# Substitutions in a minibinder against PhnG

The surface this binder covers is a β-sheet with an exposed edge strand and a largely hydrophobic face, bordered by helices, a loop and several charged side chains. It belongs to PhnG, a protein of the phosphonate C-P lyase system of Desulfofundulus thermobenzoicus.

Target sequence: MVVIRRIGITLDYQKISYIVAEGELEVLVTLAEELLQAAEIKVIQEPAASLVMMRALESVQGYPFNLGEVLITECVVEVNGVPGKGFALGDEPERALCLALFDAATRGNHPLTARIMAVLREEEDKIRRRERAEFSLVSRTRVEFEVMNP

Starting binder, 73 residues: GSGSEILLEVIKQTRSGKEVTVVLSRPAEPGSGDKEEIKELIEEAAAEAAENADDDEKEIIAIAEQAAKYLLR

Folding the sequences together gives this model.
């Protein structure tokens, strides 16, 4: 029985994986390299391709959607004996490895955990600013088009 | 509604060749069909599924969420 939600600042696996998927690769790799220098790392399963088969169902309207097949890269590591799992959409071995390393380090409370979390939070802020900027541009363009046509 | 509606069935084949099926679902509600609304529902379903998930399940849920959103792009 553990209640660890609502403490506010911790990043769960879903959030870390999102940040690793969308974050700047150079930042993530530099952070991973810091961890490599400060821990005993074992690669349990090297980054390798896997296939995910998706079946989307819009159950409210009852129309099964054709699902695609999505290539992912997966790996498994240990950081000081703590296992971590990583994945990335596509052929992205560096992102998969970064995620596995960050997962293992944070779950194992590695001394770099606070730094990892801080860097990932900074990356999350950059991602969200980028997404807001793109949304504002699209919305402005749509308004101009509607004025010219209707 | 009292039931759940299945938003997504994900079949993932592991490196050993095993299949893992992940089901993301939500409470039954009137649907919209809008891609952006479906993406939000997938995010909500994945977050709910992750609340009680173990470490292996959390990875599979994250894969399912990201892959589904990619296919709906």
């Amino acid at each position: 029985m553990v209640v660890i939600r609502r403490i506010g600042i911790t990043l769960d696996y879903q959030k870390i994986s999102y940040i690793v998927a969308e974050g700047e690769l150079e930042v993530l790799v530099t952070l991973a390299e810091e961890l490599l220098q400060a821990a005993e790392i074992k690669v349990i399963q090297e980054p390798a391709a896997s296939l995910v088969m998706m079946r989307a169902l819009e159950s409210v309207q009852g129309y099964p959607f054709n699902l695609g097949e999505v290539l992912i890269t997966e790996c498994v590591v240990e950081v000081n004996g703590v296992p971590g799992k990583g994945f990335a959409l596509g052929d992205e071995p560096e992102r998969a490895l970064c995620l596995a390393l960050f997962d293992a380090a944070t779950r194992g409370n590695h001394p770099l955990t606070a730094r990892i979390m801080a860097v990932l939070r900074e990356e999350e802020d950059k991602i969200r600013r980028r997404e807001r900027a793109e949304f504002s541009l699209v919305s402005r363009t749509r308004v101009e088009f509607e004025v010219m046509n209707p | 509604g009292s039931g759940s509606e299945i938003l997504l069935e994900v079949i993932k084949q592991t490196r050993s060749g095993k299949e893992v099926t992940v089901v993301l679902s939500r409470p039954a509600e009137p649907g919209s069909g809008d891609k952006e609304e479906i993406k939000e529902l997938i995010e909500e379903a994945a977050a709910e599924a992750a609340e009680n998930a173990d470490d292996d399940e959390k990875e599979i849920i994250a894969i399912a969420e990201q892959a589904a959103k990619y296919l709906l792009r």

The binder's first strand pairs with the target's edge strand at Met53, Arg55 and Leu57, while its second helix lies across the sheet. All structures and outcomes here come from computational prediction, not measurement. Each design is made from, and compared with, the best so far, called the current lead. Residues are the binder's unless assigned to the target.

## Lys12→Gln and Arg26→His

Would one anticipate this design binding less well than the starting one?

Prediction: No, comparable binding is anticipated. Lys12, on the first strand, touches target Val52 and forms a salt bridge with target Glu74; glutamine keeps neither contact. Position 26 makes no lasting contact either way. The binder shifts and Glu59 pairs with target Lys85, which may compensate. Neither substitution is kept.

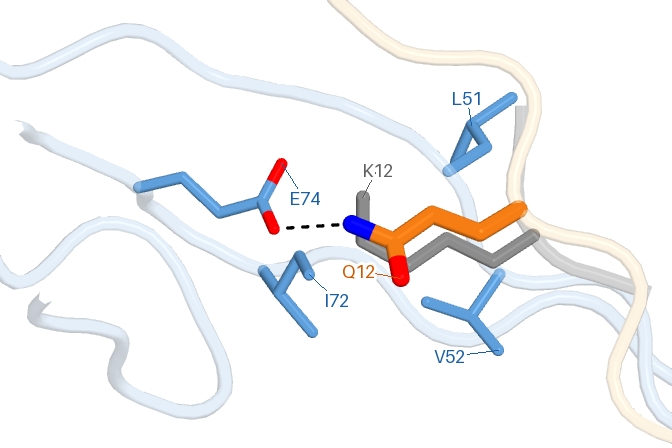
Lys12→Gln, with the old side chain gray, the new one orange, and target Leu51, Val52, Ile72 and Glu74 blue. The close-ups each come from a single predicted structure, whose polar contacts are dashed; some don't hold up in repeat predictions, and the text doesn't count them.

## Glu59→Phe

In terms of binding, is Glu59→Phe an improvement or a regression?

Prediction: An improvement. On the second helix, Glu59 rests against target Tyr13 and Lys85, close to the like charge of target Glu74. Phenylalanine keeps that packing and extends it to target Gly86 and Phe87. The gain probably comes from removing repulsion while covering an aromatic patch. This design becomes the current lead.

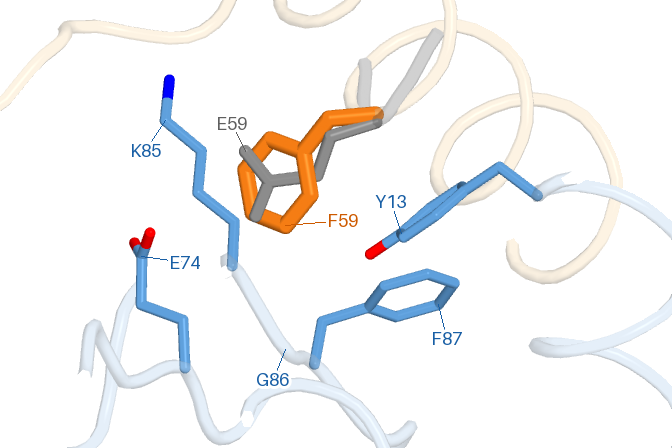
Glu59→Phe with target Tyr13, Glu74, Lys85, Gly86 and Phe87.

## Ser2→Pro, Ile6→Leu, Gln66→Asn and Leu71→Gln

Do these substitutions compromise recognition of the target?

Prediction: No, modelled recognition improves. In the second helix, Asn66 preserves the hydrogen bond to target Ser17 and adds packing against target Tyr18. Gln71 trades leucine's contacts around target Met54 and Val70 for the target's loop, hydrogen bonding with Tyr63 and Asn66 there. Leu6 settles against target Val60, while Pro2 makes no lasting contact. No single substitution can be credited, and all four carry forward.

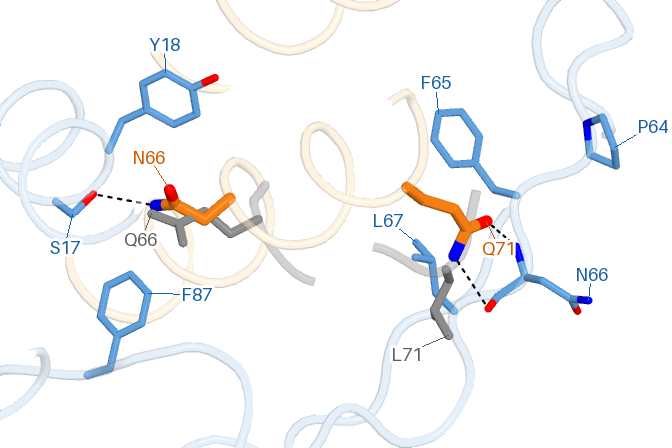
Gln66→Asn and Leu71→Gln with target Ser17, Tyr18, Asn66, Leu67 and Phe87.

## Glu65→Met

Relative to the current lead, is the Glu65→Met design a tighter or a looser binder?

Prediction: Neither; computed affinity is about the same. Methionine, on the second helix, lies against target Gln14, which glutamate only grazes. Elsewhere, Ile38 loses target Phe65 and Glu36 nears the like charge of target Glu131, possibly cancelling any gain. Glu65 stays.

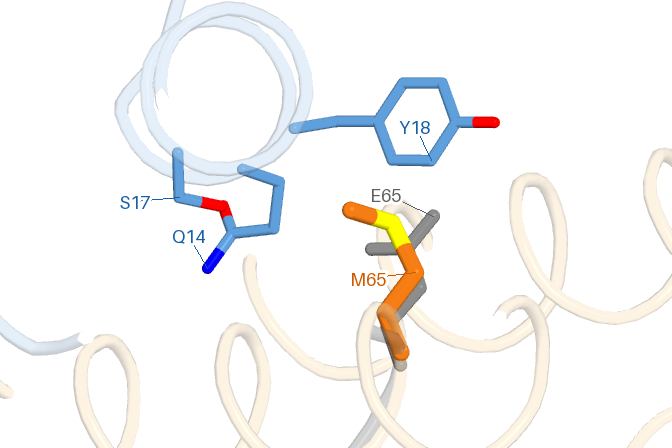
Glu65→Met with target Gln14, Ser17 and Tyr18.

## Arg15→Phe

Tighter or looser binding after Arg15→Phe?

Prediction: Looser. Arg15 reaches from a loop to lie along target Gln45 and hydrogen bond with it. The phenylalanine ring cannot donate that bond and finds no stable partner, suggesting that this site suits a long polar side chain. Arg15 stays.

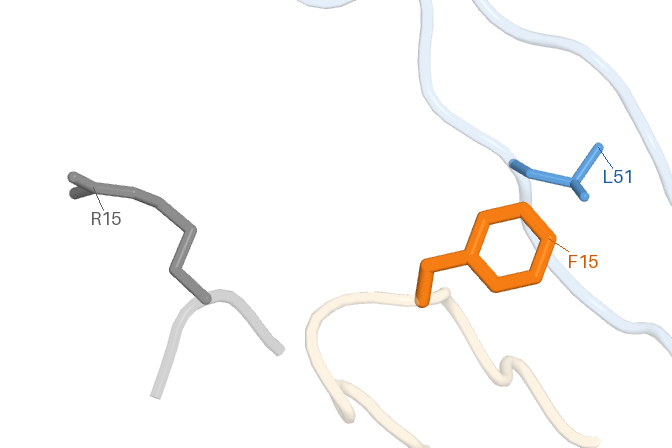
Arg15→Phe with target Leu51, the old binder overlaid on the new pose.

## Gly33→Asp and Glu40→Arg

Does this pair make the binder hold the target more tightly or more loosely?

Prediction: Neither; it is expected to bind about as well. Loop residue Gly33 only brushes target Gln61, and aspartate makes no lasting contact. Position 40, on the first helix, engages the target with neither charge. Both seem peripheral, and the current lead is unchanged.

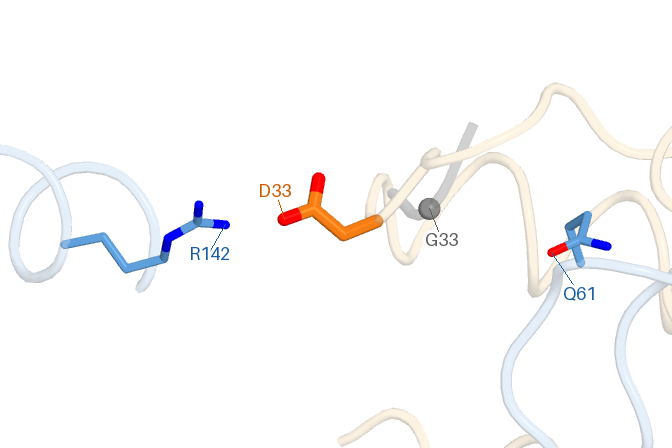
Gly33→Asp with target Gln61 and Arg142.

## Ala50→Gly

Would one anticipate the Ala50→Gly design binding less well than the current lead?

Prediction: Yes, weaker binding is anticipated. Alanine grazes target Gln14, and glycine grazes target Asp12 and Gln14, so direct contacts explain little. Glycine's flexibility may destabilize the first helix, where Lys35 loses target Tyr63. Ala50 stays.

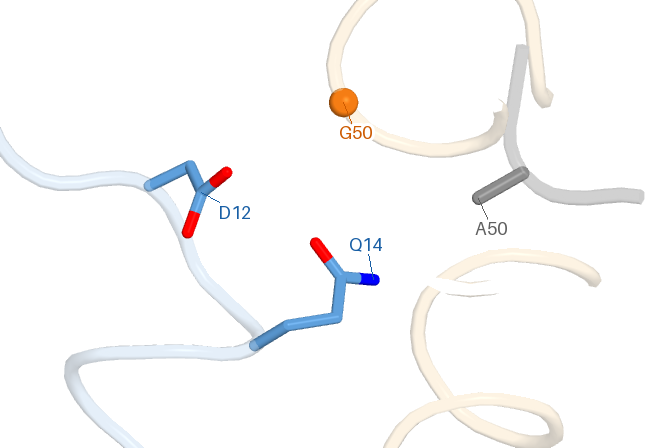
Ala50→Gly with target Asp12 and Gln14, the old binder overlaid on the new pose.

## Ala64→Leu

For binding, is Ala64→Leu an improvement or a regression over the current lead?

Prediction: A regression. Either side chain meets target Met54 from the second helix. With leucine, however, Lys35 and Ile38 leave target Tyr63, and Lys39 loses its salt bridge to target Glu131. The added bulk plausibly displaces the first helix. Ala64 stays.

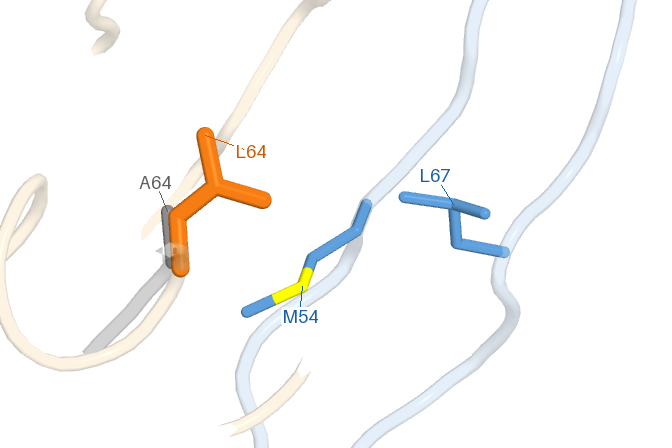
Ala64→Leu with target Met54 and Leu67.

## Glu9→Asp, Ile38→Val, Asp56→Gly and Ile63→Val

Is recognition of the target compromised by these substitutions?

Prediction: Yes, severely, and no reliable bound arrangement emerges. In the current lead, Glu9 and Asp56 form salt bridges with target Arg55 and Lys85, respectively. Ile38 meets the target's loop, and Ile63 nestles among target Val52, Ile72 and Phe87. Shortening all four may weaken several anchors at once, though their effects cannot be separated. None is kept.

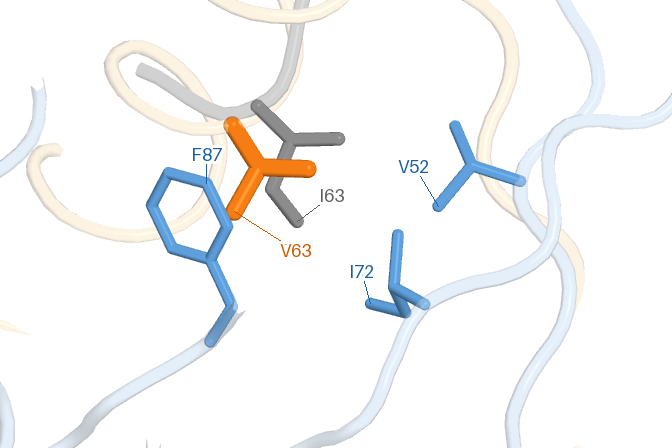
Ile63→Val with target Val52, Ile72 and Phe87, the variant overlaid on the earlier pose.

## Leu6→Phe

Is the Leu6→Phe design a tighter or a looser binder than the current lead?

Prediction: Neither; modelled affinity roughly matches. On the first strand, position 6 moves from target Val60 to target Leu57, while neighboring Leu7 does the reverse. The exchange appears to cover a similar hydrophobic surface. Leu6 stays.

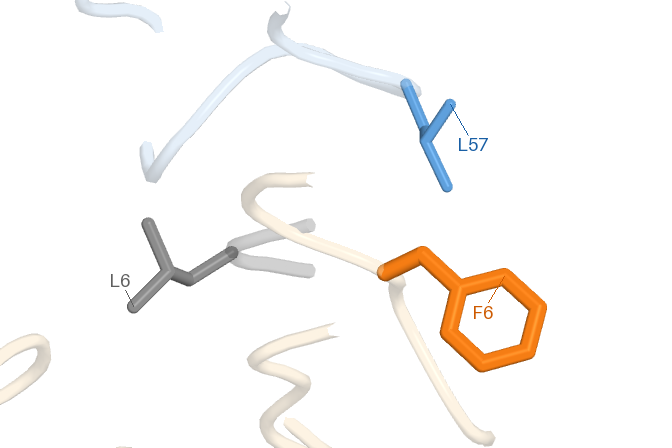
Leu6→Phe with target Leu57, the old binder overlaid on the new pose.

## Ile11→Glu and Arg15→Phe

Tighter or looser binding after these two substitutions?

Prediction: Looser. Glu11 retains the backbone hydrogen bond to target Met53 and adds a salt bridge to target Arg55. Phe15 touches target Val76 but gives up the bond to target Gln45. Since Arg15→Phe is unfavorable alone, it is the likelier cause. The pair is set aside.

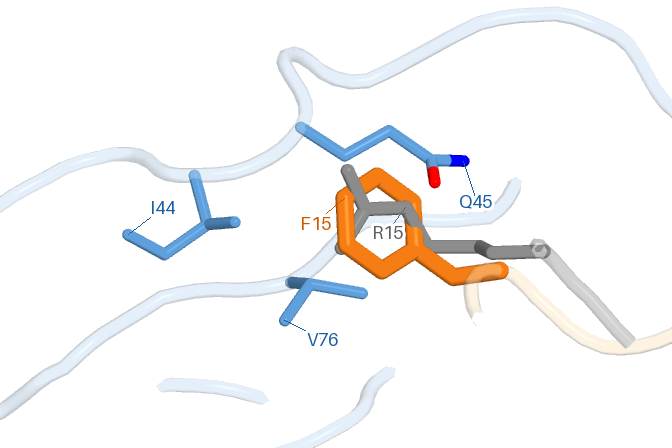
Arg15→Phe with target Ile44, Gln45 and Val76.

## Ser32→Thr and Ala64→Leu

Does this design bind more tightly or more loosely than the current lead?

Prediction: Far more loosely. Leu64 still meets target Met54, but the binder shifts, and the first helix again loses contacts with target Tyr63 and Glu131. Loop position 32 merely skims the target, at Gln61 before and Tyr63 after. Threonine seems to deepen the loss seen with Leu64 alone, for reasons its contacts do not reveal. Neither is kept.

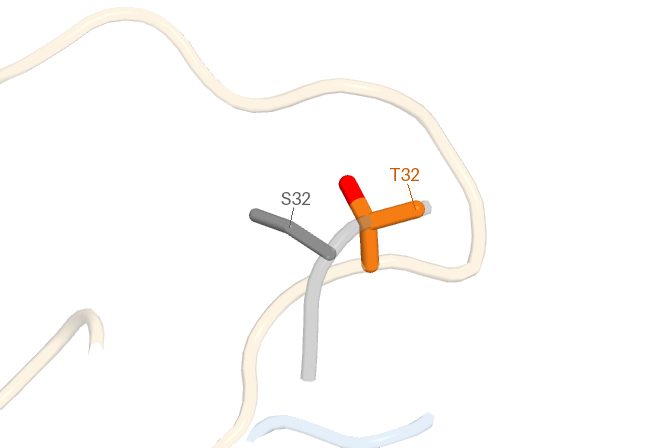
Ser32→Thr, the old binder overlaid on the new pose, with no target residue near enough to draw.

## Arg15→Tyr

Would one anticipate weaker binding from the Arg15→Tyr design?

Prediction: Yes, weaker binding is expected. Tyrosine hydrogen bonds to target Lys85 in place of target Gln45, while Ile38 and Ile42 lose target Phe65. Even with a polar tip, an aromatic ring apparently cannot replace arginine in this loop. Arg15 stays.

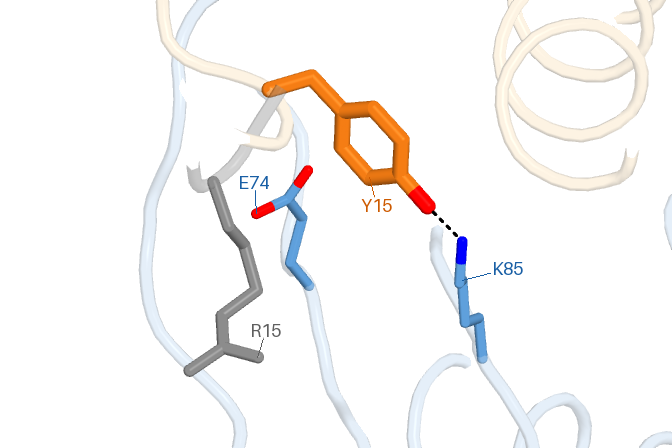
Arg15→Tyr with target Glu74 and Lys85, the old binder overlaid on the new pose.

## Glu9→Leu

Is Glu9→Leu an improvement or a regression in binding?

Prediction: A regression. Glu9 holds target Arg55 through both a backbone hydrogen bond and a salt bridge, and also lies against target Leu57. Leucine only brushes target Met54 and Arg55. Losing the charge pair probably loosens this stretch of the strand pairing. Glu9 stays.

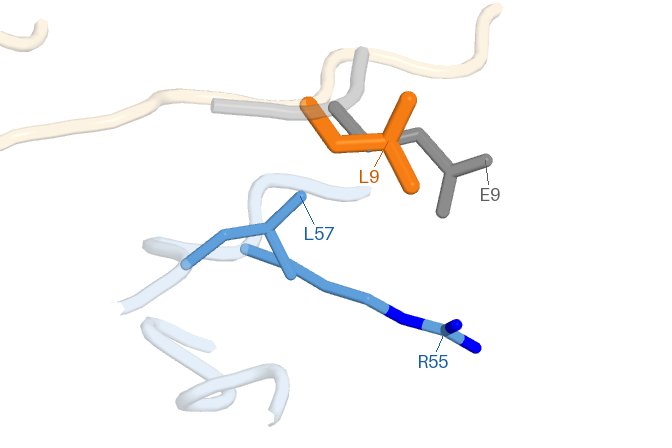
Glu9→Leu with target Arg55 and Leu57.

## Glu9→Ala and Phe59→Glu

Does this pair compromise recognition of the target?

Prediction: Yes, modelled recognition suffers. Ala9 keeps the backbone bond to target Arg55 but cannot form the salt bridge. Glu59 pairs with target Lys85, yet surrenders the ring's wider packing and again approaches the like charge of target Glu74. The binder shifts. Both substitutions plausibly contribute, and neither is kept.

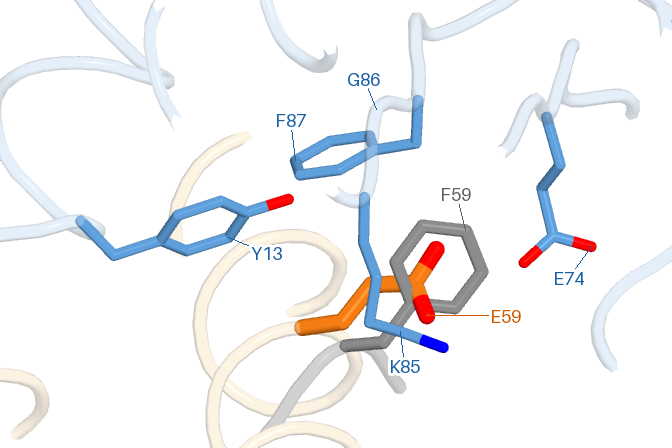
Phe59→Glu with target Tyr13, Glu74, Lys85, Gly86 and Phe87.

## Glu9→Gln, Arg15→Lys, Lys35→Tyr and Ala62→Leu

Relative to the current lead, is this design a tighter or a looser binder?

Prediction: Much looser, with no dependable placement on the target. The substitutions remove the charge facing target Arg55 and alter partners of target Gln45 and Tyr63. They also enlarge Ala62, which sits against target Tyr13 and Phe87. Crowding there is possible, but no one cause is isolated. The current lead stands.

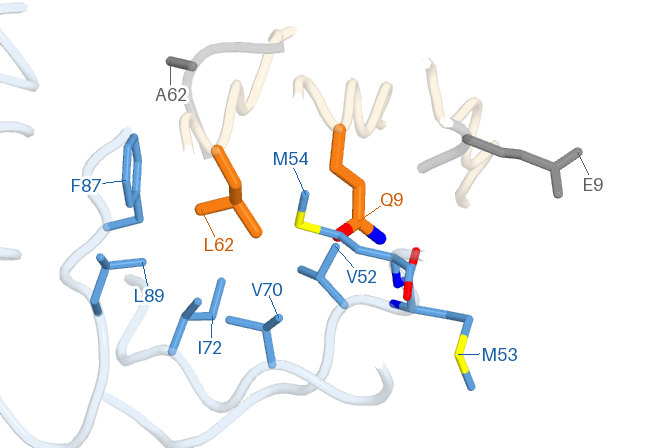
Ala62→Leu and Glu9→Gln with target Val52, Met54, Ile72 and Phe87, the variant overlaid on the earlier pose.

## Lys12→Leu and Leu72→Val

Tighter or looser binding after this pair?

Prediction: Looser. Leu12 still touches target Val52 but forfeits the salt bridge to target Glu74. Near the end of the second helix, Val72 retains target Phe65 but no longer reaches target Tyr63. The earlier Gln12 design tolerates losing that bridge, so reduced loop packing may matter more, though the backgrounds differ. Neither is kept.

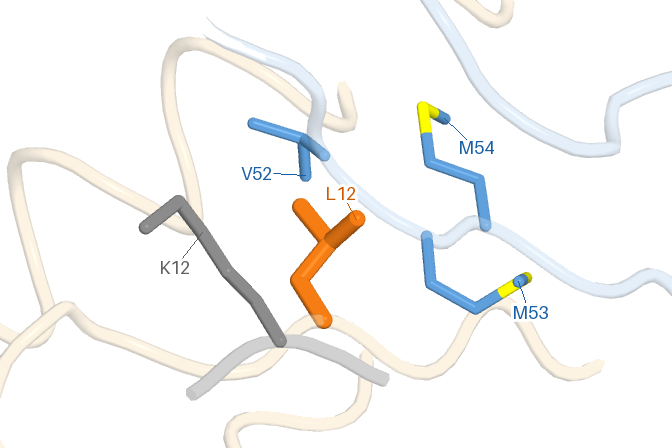
Lys12→Leu with target Val52, Met53 and Met54, the old binder overlaid on the new pose.

## Val10→Ala and Ile11→Glu

With these substitutions, does the binder hold the target more tightly or more loosely?

Prediction: More tightly. Ala10 largely gives up valine's contact with target Met54. Glu11 keeps the backbone bond to target Met53, here without a salt bridge. These local contacts do not explain the gain. However, Ala62 now meets target Gln14 and Ala67 meets target Val70, so the second helix may seat more closely. Both substitutions carry forward, with neither credited alone.

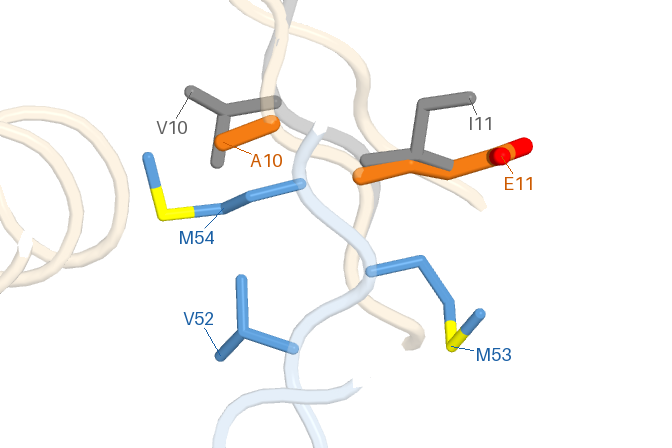
Val10→Ala and Ile11→Glu with target Val52, Met53 and Met54.

## What PhnG wants from a binder

The best design combines Ser2→Pro, Ile6→Leu, Val10→Ala, Ile11→Glu, Glu59→Phe, Gln66→Asn and Leu71→Gln, and is predicted to bind far better than the starting one.

Final sequence: GPGSELLLEAEKQTRSGKEVTVVLSRPAEPGSGDKEEIKELIEEAAAEAAENADDDEKFIIAIAENAAKYQLR

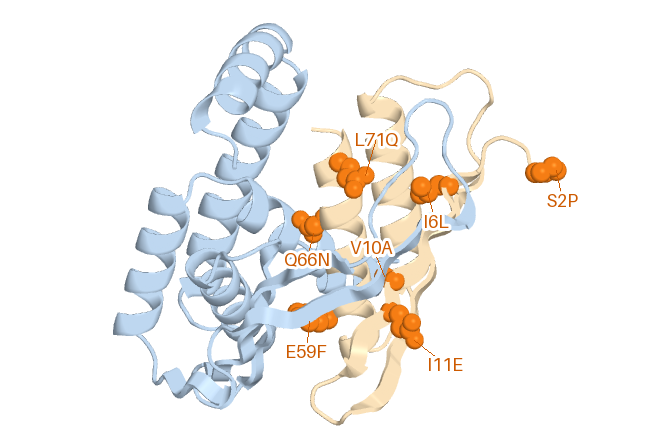
The final complex, with the target pale blue, the binder pale orange and side chains that differ from the start as orange spheres.

Along the sheet's edge, the predictions favor backbone pairing through binder positions 7, 9 and 11, with glutamate at 9 facing target Arg55. In the following loop, they prefer arginine at 15, within reach of target Gln45.

Across the sheet's face, they favor phenylalanine at 59, the one gain traced to a single substitution. Hydrophobic Ile63 and small alanines at 62, 64 and 67 continue that surface. Polar Asn66 and Gln71, adopted as part of a group, supply hydrogen bonds at its rim. Ile38 and Leu72 cover target Tyr63 and Phe65, while Lys12, Lys39, Asp55 and Asp56 meet opposite charges around the border.

The predictions disfavor an acid at 59 beside target Glu74, aromatic rings at 15, leucine at 9 or 64, glycine at helical position 50, and shortening several interface side chains together.